# Side-chain recognition between a nanobody and gluconokinase

The target is bacterial gluconokinase: MLNTSKVFVVMGISGTGKSTVGKMLAKKLKINFYDGDDFHPKENIQKMSTGKALNDEDRHGWLVELNTLAKKQKFMGAVIACSALKQKYRDTLAQDMGTDLIFVHLEGSFELVKSRLENRKGHFMPVKLLQSQFDSLEPPKDAITVSVAENPDKILKAILKKLSISDKQSG

The starting nanobody, numbered sequentially rather than by an antibody scheme, is: QVQLVESGGGLVQAGGSLRLSCAASGSIADVLLMGWYRQAPGKQRELVAAITRIDTLIYADSVKGRFTLSRDNAKNTVYLQMNSLKPEDTAVYYCNVNEGESYWGQGTQVTVSS

Structure prediction before any mutation:
């Protein structure tokens, strides 16, 4: 039986379906799903309650909380949704996890993601902020990368196929 | 574009009640924080009440026990029930949504006469 005690961080630009795909992956692997946005420390909640945006220092404390979660779930396995757009964020998330933490990058072109956001009722993100996220993205080299051009079921199948290949090679 | 539309403001006698609504043009299920702020003439905008993704409530000390915040994710609406209103509650009330970036409504006037 291959090791099921991996922690997966489903990452990517807003609108790529991190929570949807993350929940589906967690269900398939029979491990818990956690939305990273639920784990902001009290200080971040207080700052946002004053009407202010979060900066990189605020994000660091949040990423440390997610790393703590990942370490606690190491033996049970988990899926964590987090945008993790910069390498330094991913380094914080993966601290002391070694090969027990795997990034899954949901990749979509700017045009594809913009189209999906424009077609969905209820998104808050203006195109200007979407472009800012794309400008901030430092594509990971060590992640399992899958295109979100397909429907979520096909995206999930692609993730599982790449995990199977990776497990077999490490095997 | 994303819109937040406040309603329910108006003129009310001290001791009275009002219910404010903030209808979002989009889903509020995934926002980090959503709530109400107010600005009285000559003062800075201040938090009144906010609710997190996990339904943790934050109230300003001046409104605790009198105001109740709730949300209806199916209607993409946040409500502020304001009871036992005082002249000091007179202000423009603004709805805010925060997803790491902050989005504001246009405001609704609440006037409490003595």
């Amino acid at each position: 039986m291959l090791n099921t005690s991996k922690v997966f961080v489903v990452m990517g630009i807003s609108g790529t379906g991190k929570s949807t795909v993350g929940k589906m992956l967690a269900k398939k692997l029979k491990i818990n799903f956690y939305d990273g946005d639920d784990f902001h420390p009290k200080e971040n909640i207080q700052k946002m309650s004053t009407g202010k945006a979060l900066n990189d220092e605020d994000r660091h404390g949040w990423l440390v909380e997610l790393n703590t979660l990942a370490k606690k779930q190491k033996f049970m396995g988990a899926v964590i949704a987090c945008s993790a757009l910069k390498q330094k964020y991913r380094d914080t998330l993966a601290q002391d996890m070694g090969t027990d933490l795997i990034f899954v990058h949901l990749e979509g072109s700017f045009e594809l993601v913009k189209s999906r956001l424009e077609n969905r009722k209820g998104h808050f993100m203006p195109v200007k902020l979407l472009q800012s996220q794309f400008d901030s993205l430092e594509p990971p080299k060590d992640a399992i990368t899958v295109s979100v051009a397909e429907n979520p079921d096909k995206i999930l199948k692609a993730i599982l196929k790449k995990l199977s290949i990776s497990d077999k090679q490490s095997g | 574009q994303v819109q937040l539309v406040e309603s329910g403001g108006g003129l009310v006698q001290a001791g009275g009640s009002l219910r404010l609504s903030c209808a979002a043009s989009g889903s509020i299920a995934d926002v980090l924080l959503m709530g109400w702020y107010r600005q009285a003439p000559g003062k800075q905008r201040e938090l009144v009440a906010a609710i997190t993704r996990i339904d943790t409530l934050i109230y300003a000390d001046s409104v605790k026990g009198r105001f109740t915040l709730s949300r209806d994710n199916a209607k993409n609406t946040v409500y502020l029930q304001m009871n036992s209103l005082k002249p000091e509650d007179t202000a423009v009330y603004y709805c805010n949504v925060n997803e790491g970036e902050s989005y504001w409504g246009q405001g609704t006037q609440v006037t409490v006469s003595s």

All structures and binding outcomes described here are computed predictions, and none has been measured.

1. The design carrying R53N and N98L is predicted to bind far less tightly than its parent, the starting nanobody. In the parent, R53 of CDR2 forms salt bridges with target D35 and D38, while N98 of CDR3 lies against target M48 and hydrogen-bonds to the backbone of K52. The variant cannot be placed reliably on the target. Losing the charge or the polar amide could explain this, but their effects cannot be separated, and neither substitution is kept.

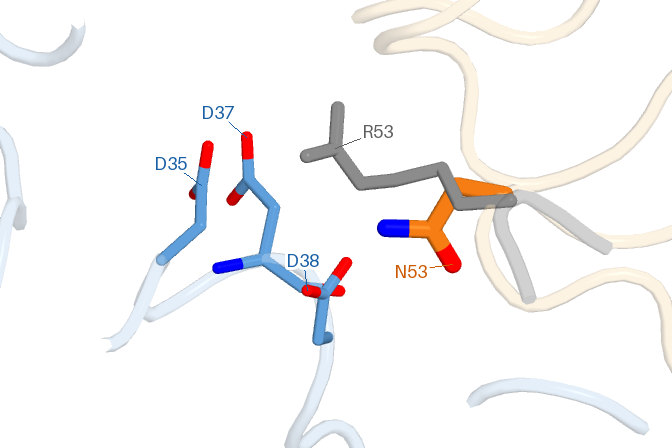
R53N laid onto the parent's pose, with the old side chain gray, the new one orange and target D35, D37 and D38 blue. Here and below, any dashes link polar atoms that lie close in one sampled model; the description keeps to bonds found in a majority of the models.

2. Given L33I and S102P, binding is expected to be greatly improved, and this design becomes the parent. In CDR3, proline trades serine's hydrogen bond to the backbone of target G51 for packing along G51, K52 and A53. In CDR1, isoleucine retains contact with target M48 but gives up S49. Binder Q3 also gains contact with target F124 and P126, and binder S27 gains a backbone hydrogen bond to F124. This design alone cannot apportion the credit.

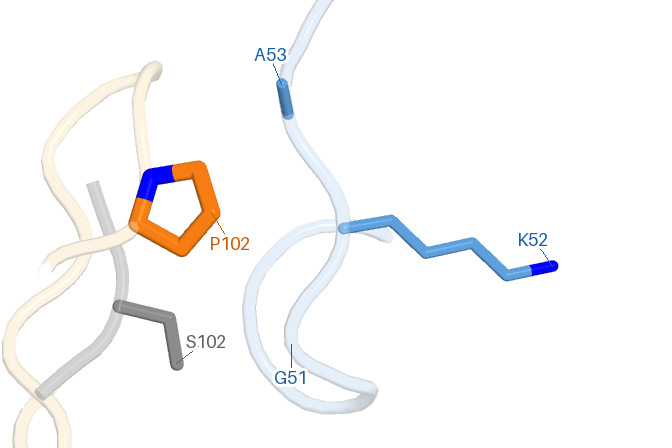
S102P beside target G51, K52 and A53.

3. The predicted effect of S27Y is to weaken binding greatly, so serine stays. The backbone of this CDR1 residue hydrogen-bonds to the backbone of target G122 and F124, whereas tyrosine only grazes K121, H123 and F124. The pose shifts, and binder Q3 and L4 lose their packing against the same target loop, suggesting that the ring cannot be accommodated with the backbones paired.

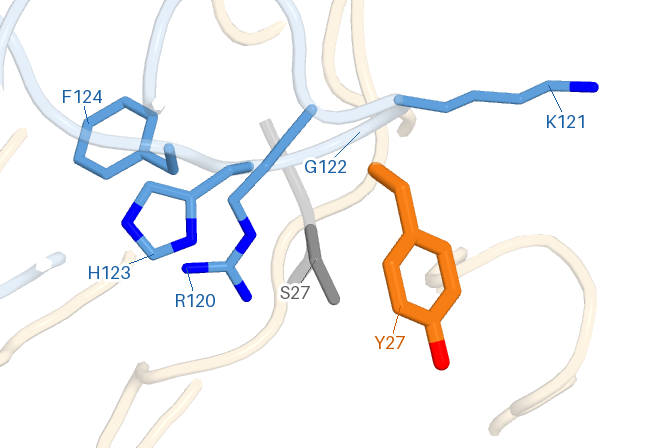
S27Y beside target residues R120 to F124.

4. Following S27L, the modelled complex shows severely impaired binding, and the parent stands. No dependable pose emerges, so contacts cannot explain the loss, although leucine may also disturb the backbone pairing.

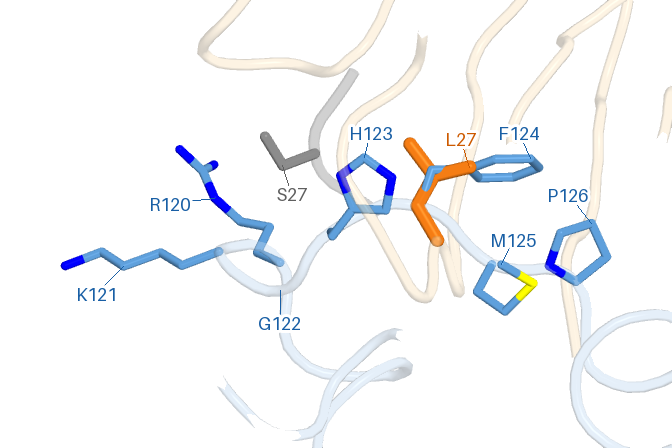
S27L laid onto the parent's pose, beside target residues R120 to P126.

5. Taken alone, the T56E variant is predicted to bind more tightly than the parent, and it is carried forward. Neither threonine nor glutamate at this CDR2 position makes a lasting contact with the target, leaving the gain unexplained.

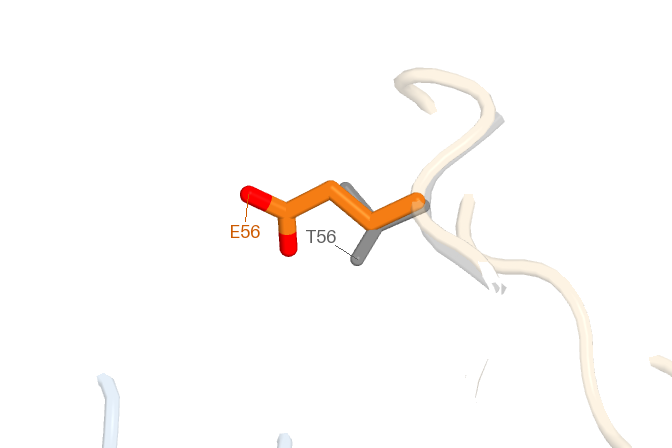
T56E, with no target residue near enough to be drawn.

6. Given V97L, the model expects sharply diminished binding, and valine is retained. V97 of CDR3 rests against target F124. Leucine loses that contact, as do binder Q3 and L4, while binder V2 gains it. The nonpolar cluster around this ring appears to depend on shape as well as hydrophobicity.

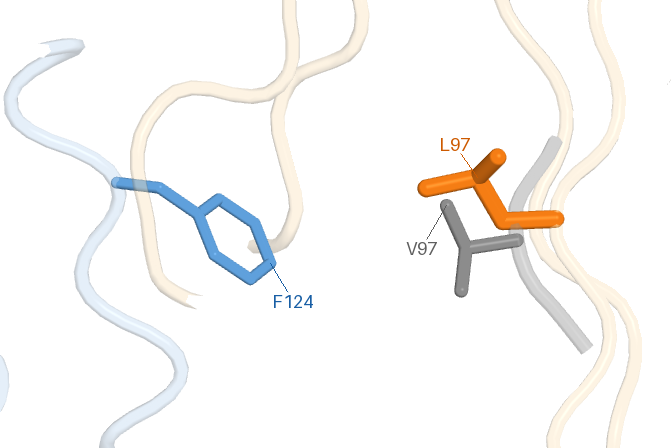
V97L beside target F124.

7. What S27T does to computed binding is weaken it, and the parent is unchanged. Threonine preserves a hydroxyl but loses the backbone hydrogen bonds to target G122 and F124, and binder E99 loses its hydrogen bond to target H123. Branching next to the main chain may disfavor the conformation needed for pairing.

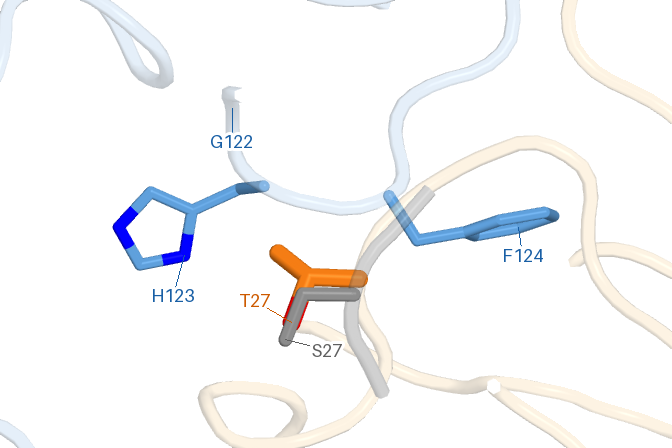
S27T beside target G122, H123 and F124.

8. Following G26F, the complex shows impaired binding in the prediction, so glycine stays. This CDR1 glycine only brushes target R120, G122 and F124, whereas phenylalanine packs against H123 and F124. However, binder Q3 and L4 lose their hold on that loop, and binder V2 meets F124 and P126 instead. The added ring seems to displace a more favorable arrangement.

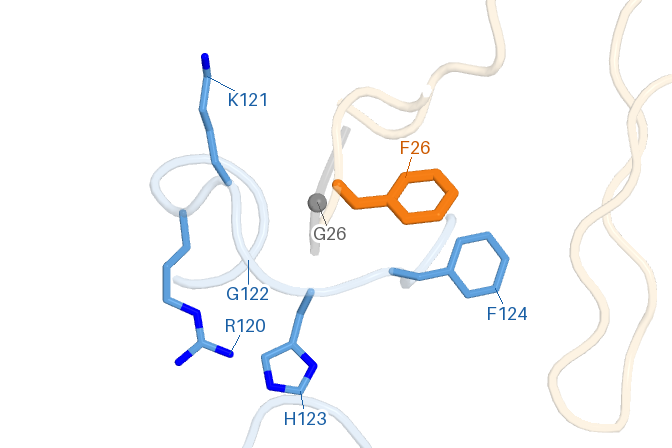
G26F beside target residues R120 to F124.

9. The design combining G26F with L32Q is expected to bind less tightly than the parent, and it is set aside. L32 of CDR1 lies against target D37, H40 and M48. Glutamine keeps M48 and hydrogen-bonds to the backbone of D37, but loses H40. The contacts of binder Q3 and L4 disappear again. Because G26F is unfavorable by itself, the contribution of L32Q is uncertain.

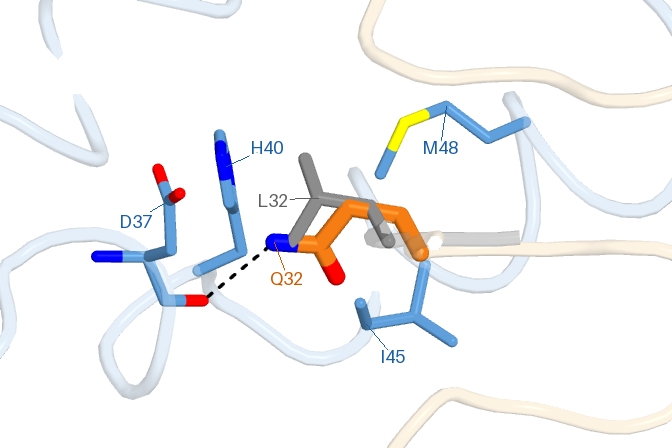
L32Q beside target D37, H40, I45 and M48.

10. Given P102E and Y103I, expected binding is greatly diminished, and neither is kept. These CDR3 neighbors join separate parts of the target, with P102 against G51, K52 and A53, and Y103 against F124, P126 and L129. The variant has no reliable pose. Loss of either ring's packing, or of both, could be responsible.

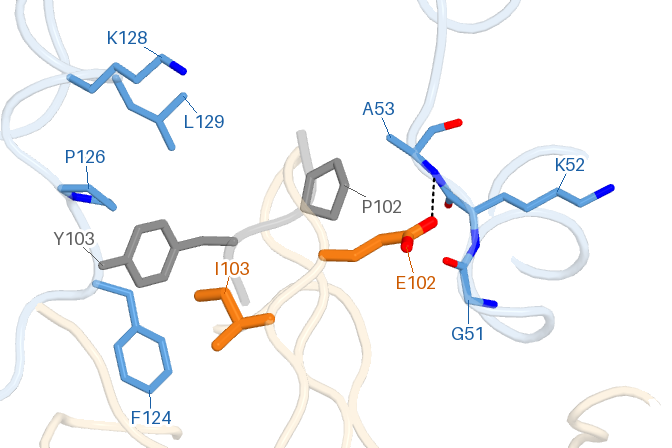
P102E and Y103I among target G51, K52, A53, F124, P126, K128 and L129.

11. G100S leaves predicted binding about as it is and is not adopted. Serine preserves this CDR3 position's main-chain hydrogen bond with target L54, adds packing against it and hydrogen-bonds to target R59. These additions bring no evident benefit, perhaps because the polar groups must give up water to form them.

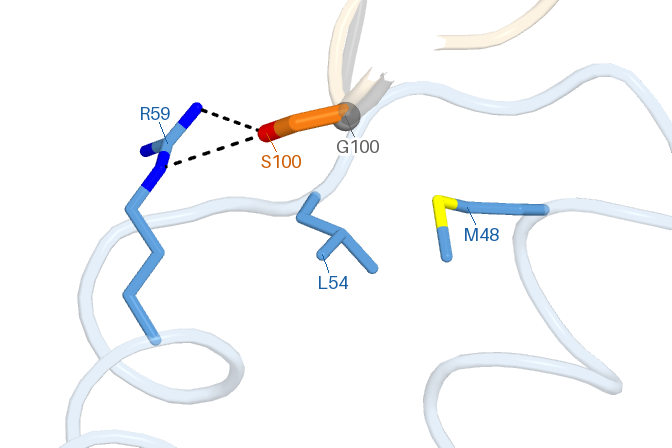
G100S beside target M48, L54 and R59.

12. Following the reversion P102S, the modelled complex shows greatly impaired binding, so proline remains. Serine recovers its hydrogen bond to target G51 but loses the packing along G51 to A53. Farther away, binder Q3 leaves target F124 and P126, and binder S27 loses its bond to target G122. This design isolates proline's value, which plausibly comes from both its packing surface and its restraint of CDR3.

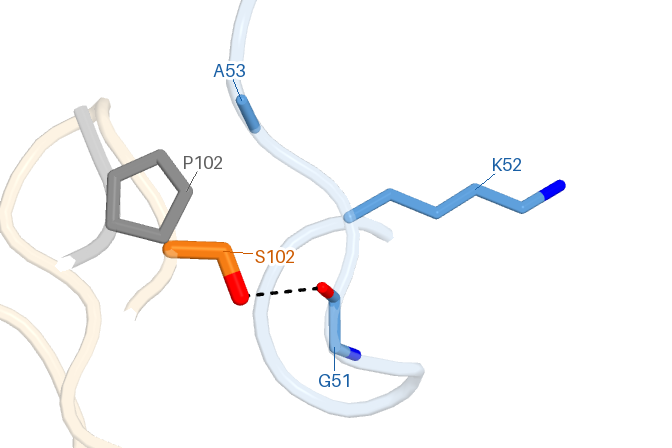
P102S beside target G51, K52 and A53.

13. Taken alone, the L32Y variant is predicted to bind less tightly than the parent, and leucine is kept. Tyrosine still lies against target D37, H40 and M48 and adds hydrogen bonds to D37 and H40. The contacts do not explain the loss, though burying a larger, more polar group may carry a cost.

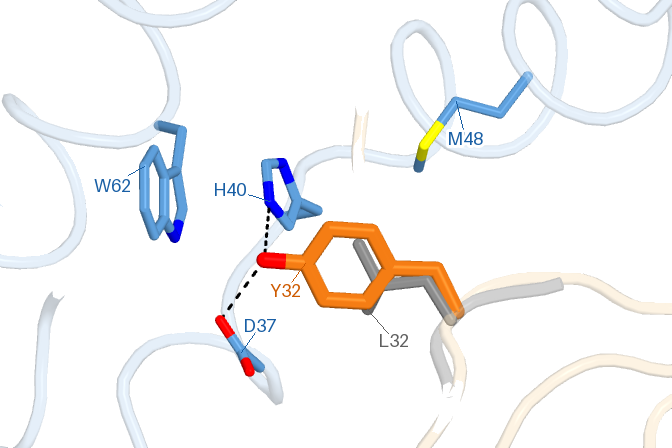
L32Y beside target D37, H40, M48 and W62.

14. Given I54K, the model expects improved binding, and this design becomes the parent. The CDR2 isoleucine has no persistent target contact in the preceding parent, whereas lysine lies along target D38 and hydrogen-bonds to its backbone. A positive side chain plausibly suits this acidic patch, even though binder R53 loses a salt bridge with target D37.

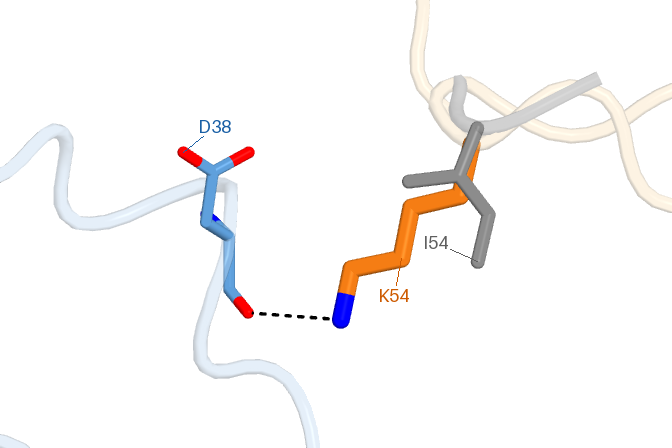
I54K beside target D38.

15. The computed effect of S27A is to weaken binding, and serine is retained. Alanine touches target L117 but lacks the backbone hydrogen bonds to G122 and F124. The return of the salt bridge between binder R53 and target D37 does not compensate. Small size alone is apparently insufficient at position 27.

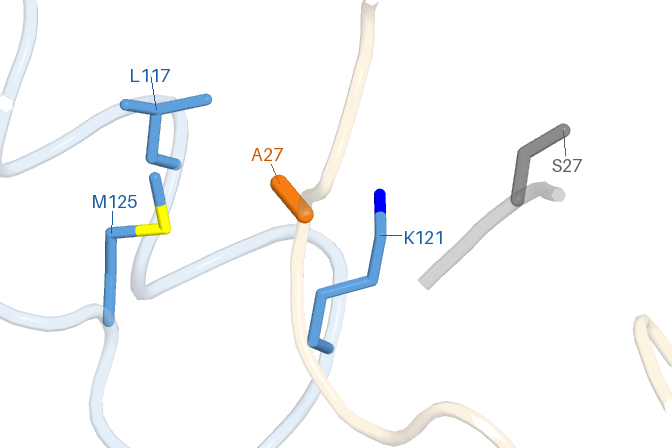
S27A, with the parent laid onto the new pose, beside target L117, K121 and M125.

16. Following S27Q, the complex shows essentially unchanged predicted binding, and the parent stands. Glutamine keeps the backbone pairing with target G122 and F124, lies against K121 and G122, and hydrogen-bonds to the backbone of K121. Binder R53 again bridges to target D37. Tolerance of this longer residue suggests that preserving the pairing matters more than side-chain size.

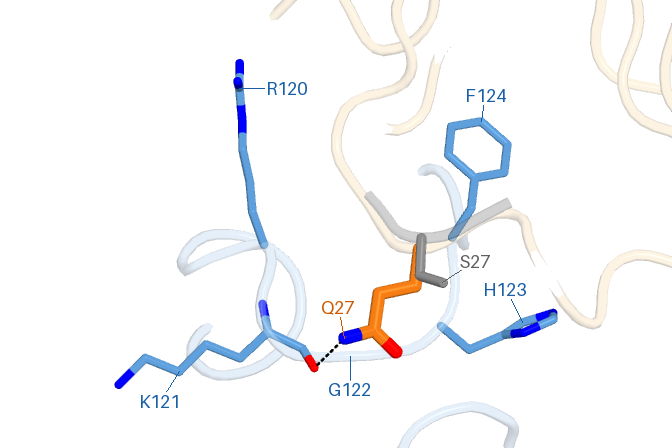
S27Q beside target residues R120 to F124.

The best design overall is design 14, which carries L33I, I54K, T56E and S102P. Its interface is modelled with confidence, and it is predicted to bind far better than the starting nanobody.

Its sequence is: QVQLVESGGGLVQAGGSLRLSCAASGSIADVLIMGWYRQAPGKQRELVAAITRKDELIYADSVKGRFTLSRDNAKNTVYLQMNSLKPEDTAVYYCNVNEGEPYWGQGTQVTVSS

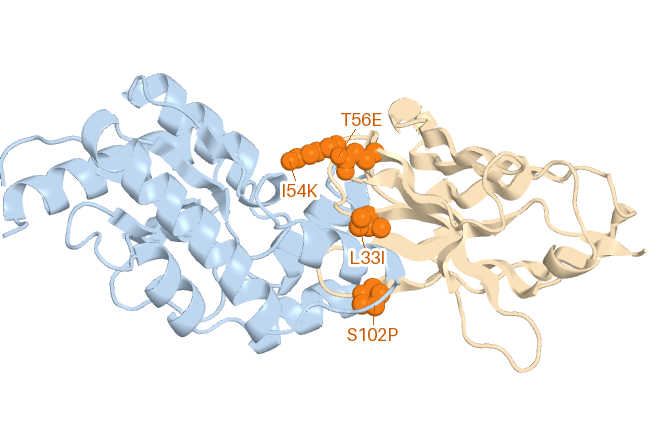
The final complex, with the target pale blue, the binder pale orange and the side chains of I33, K54, E56 and P102 as orange spheres.

The predictions favor a binder that engages three regions of this target. At the acidic patch of target D35, D37 and D38, they favor long, positive side chains, with lysine at binder position 54 beside the salt-bridging R53. Along target M48 to L54, they most clearly favor proline at binder position 102. Binder L32 and I33 cover M48, while Y37, N98 and G100 hydrogen-bond to the target backbone. At the target loop around F124, they favor close packing by binder Q3, L4, A24, V97 and Y103, with serine or glutamine at position 27 to preserve the backbone pairing. Glutamate at binder position 56 helps without a steady contact, and the separate contributions of I33, R53, N98 and Y103 remain untested.

The predictions disfavor tyrosine, leucine, threonine or alanine at binder position 27, added bulk as in G26F, L32Y and V97L, and the paired substitutions tried at 53 and 98 or at 102 and 103. Extra contacts do not reliably improve predicted binding, especially when they disturb the existing fit around target F124.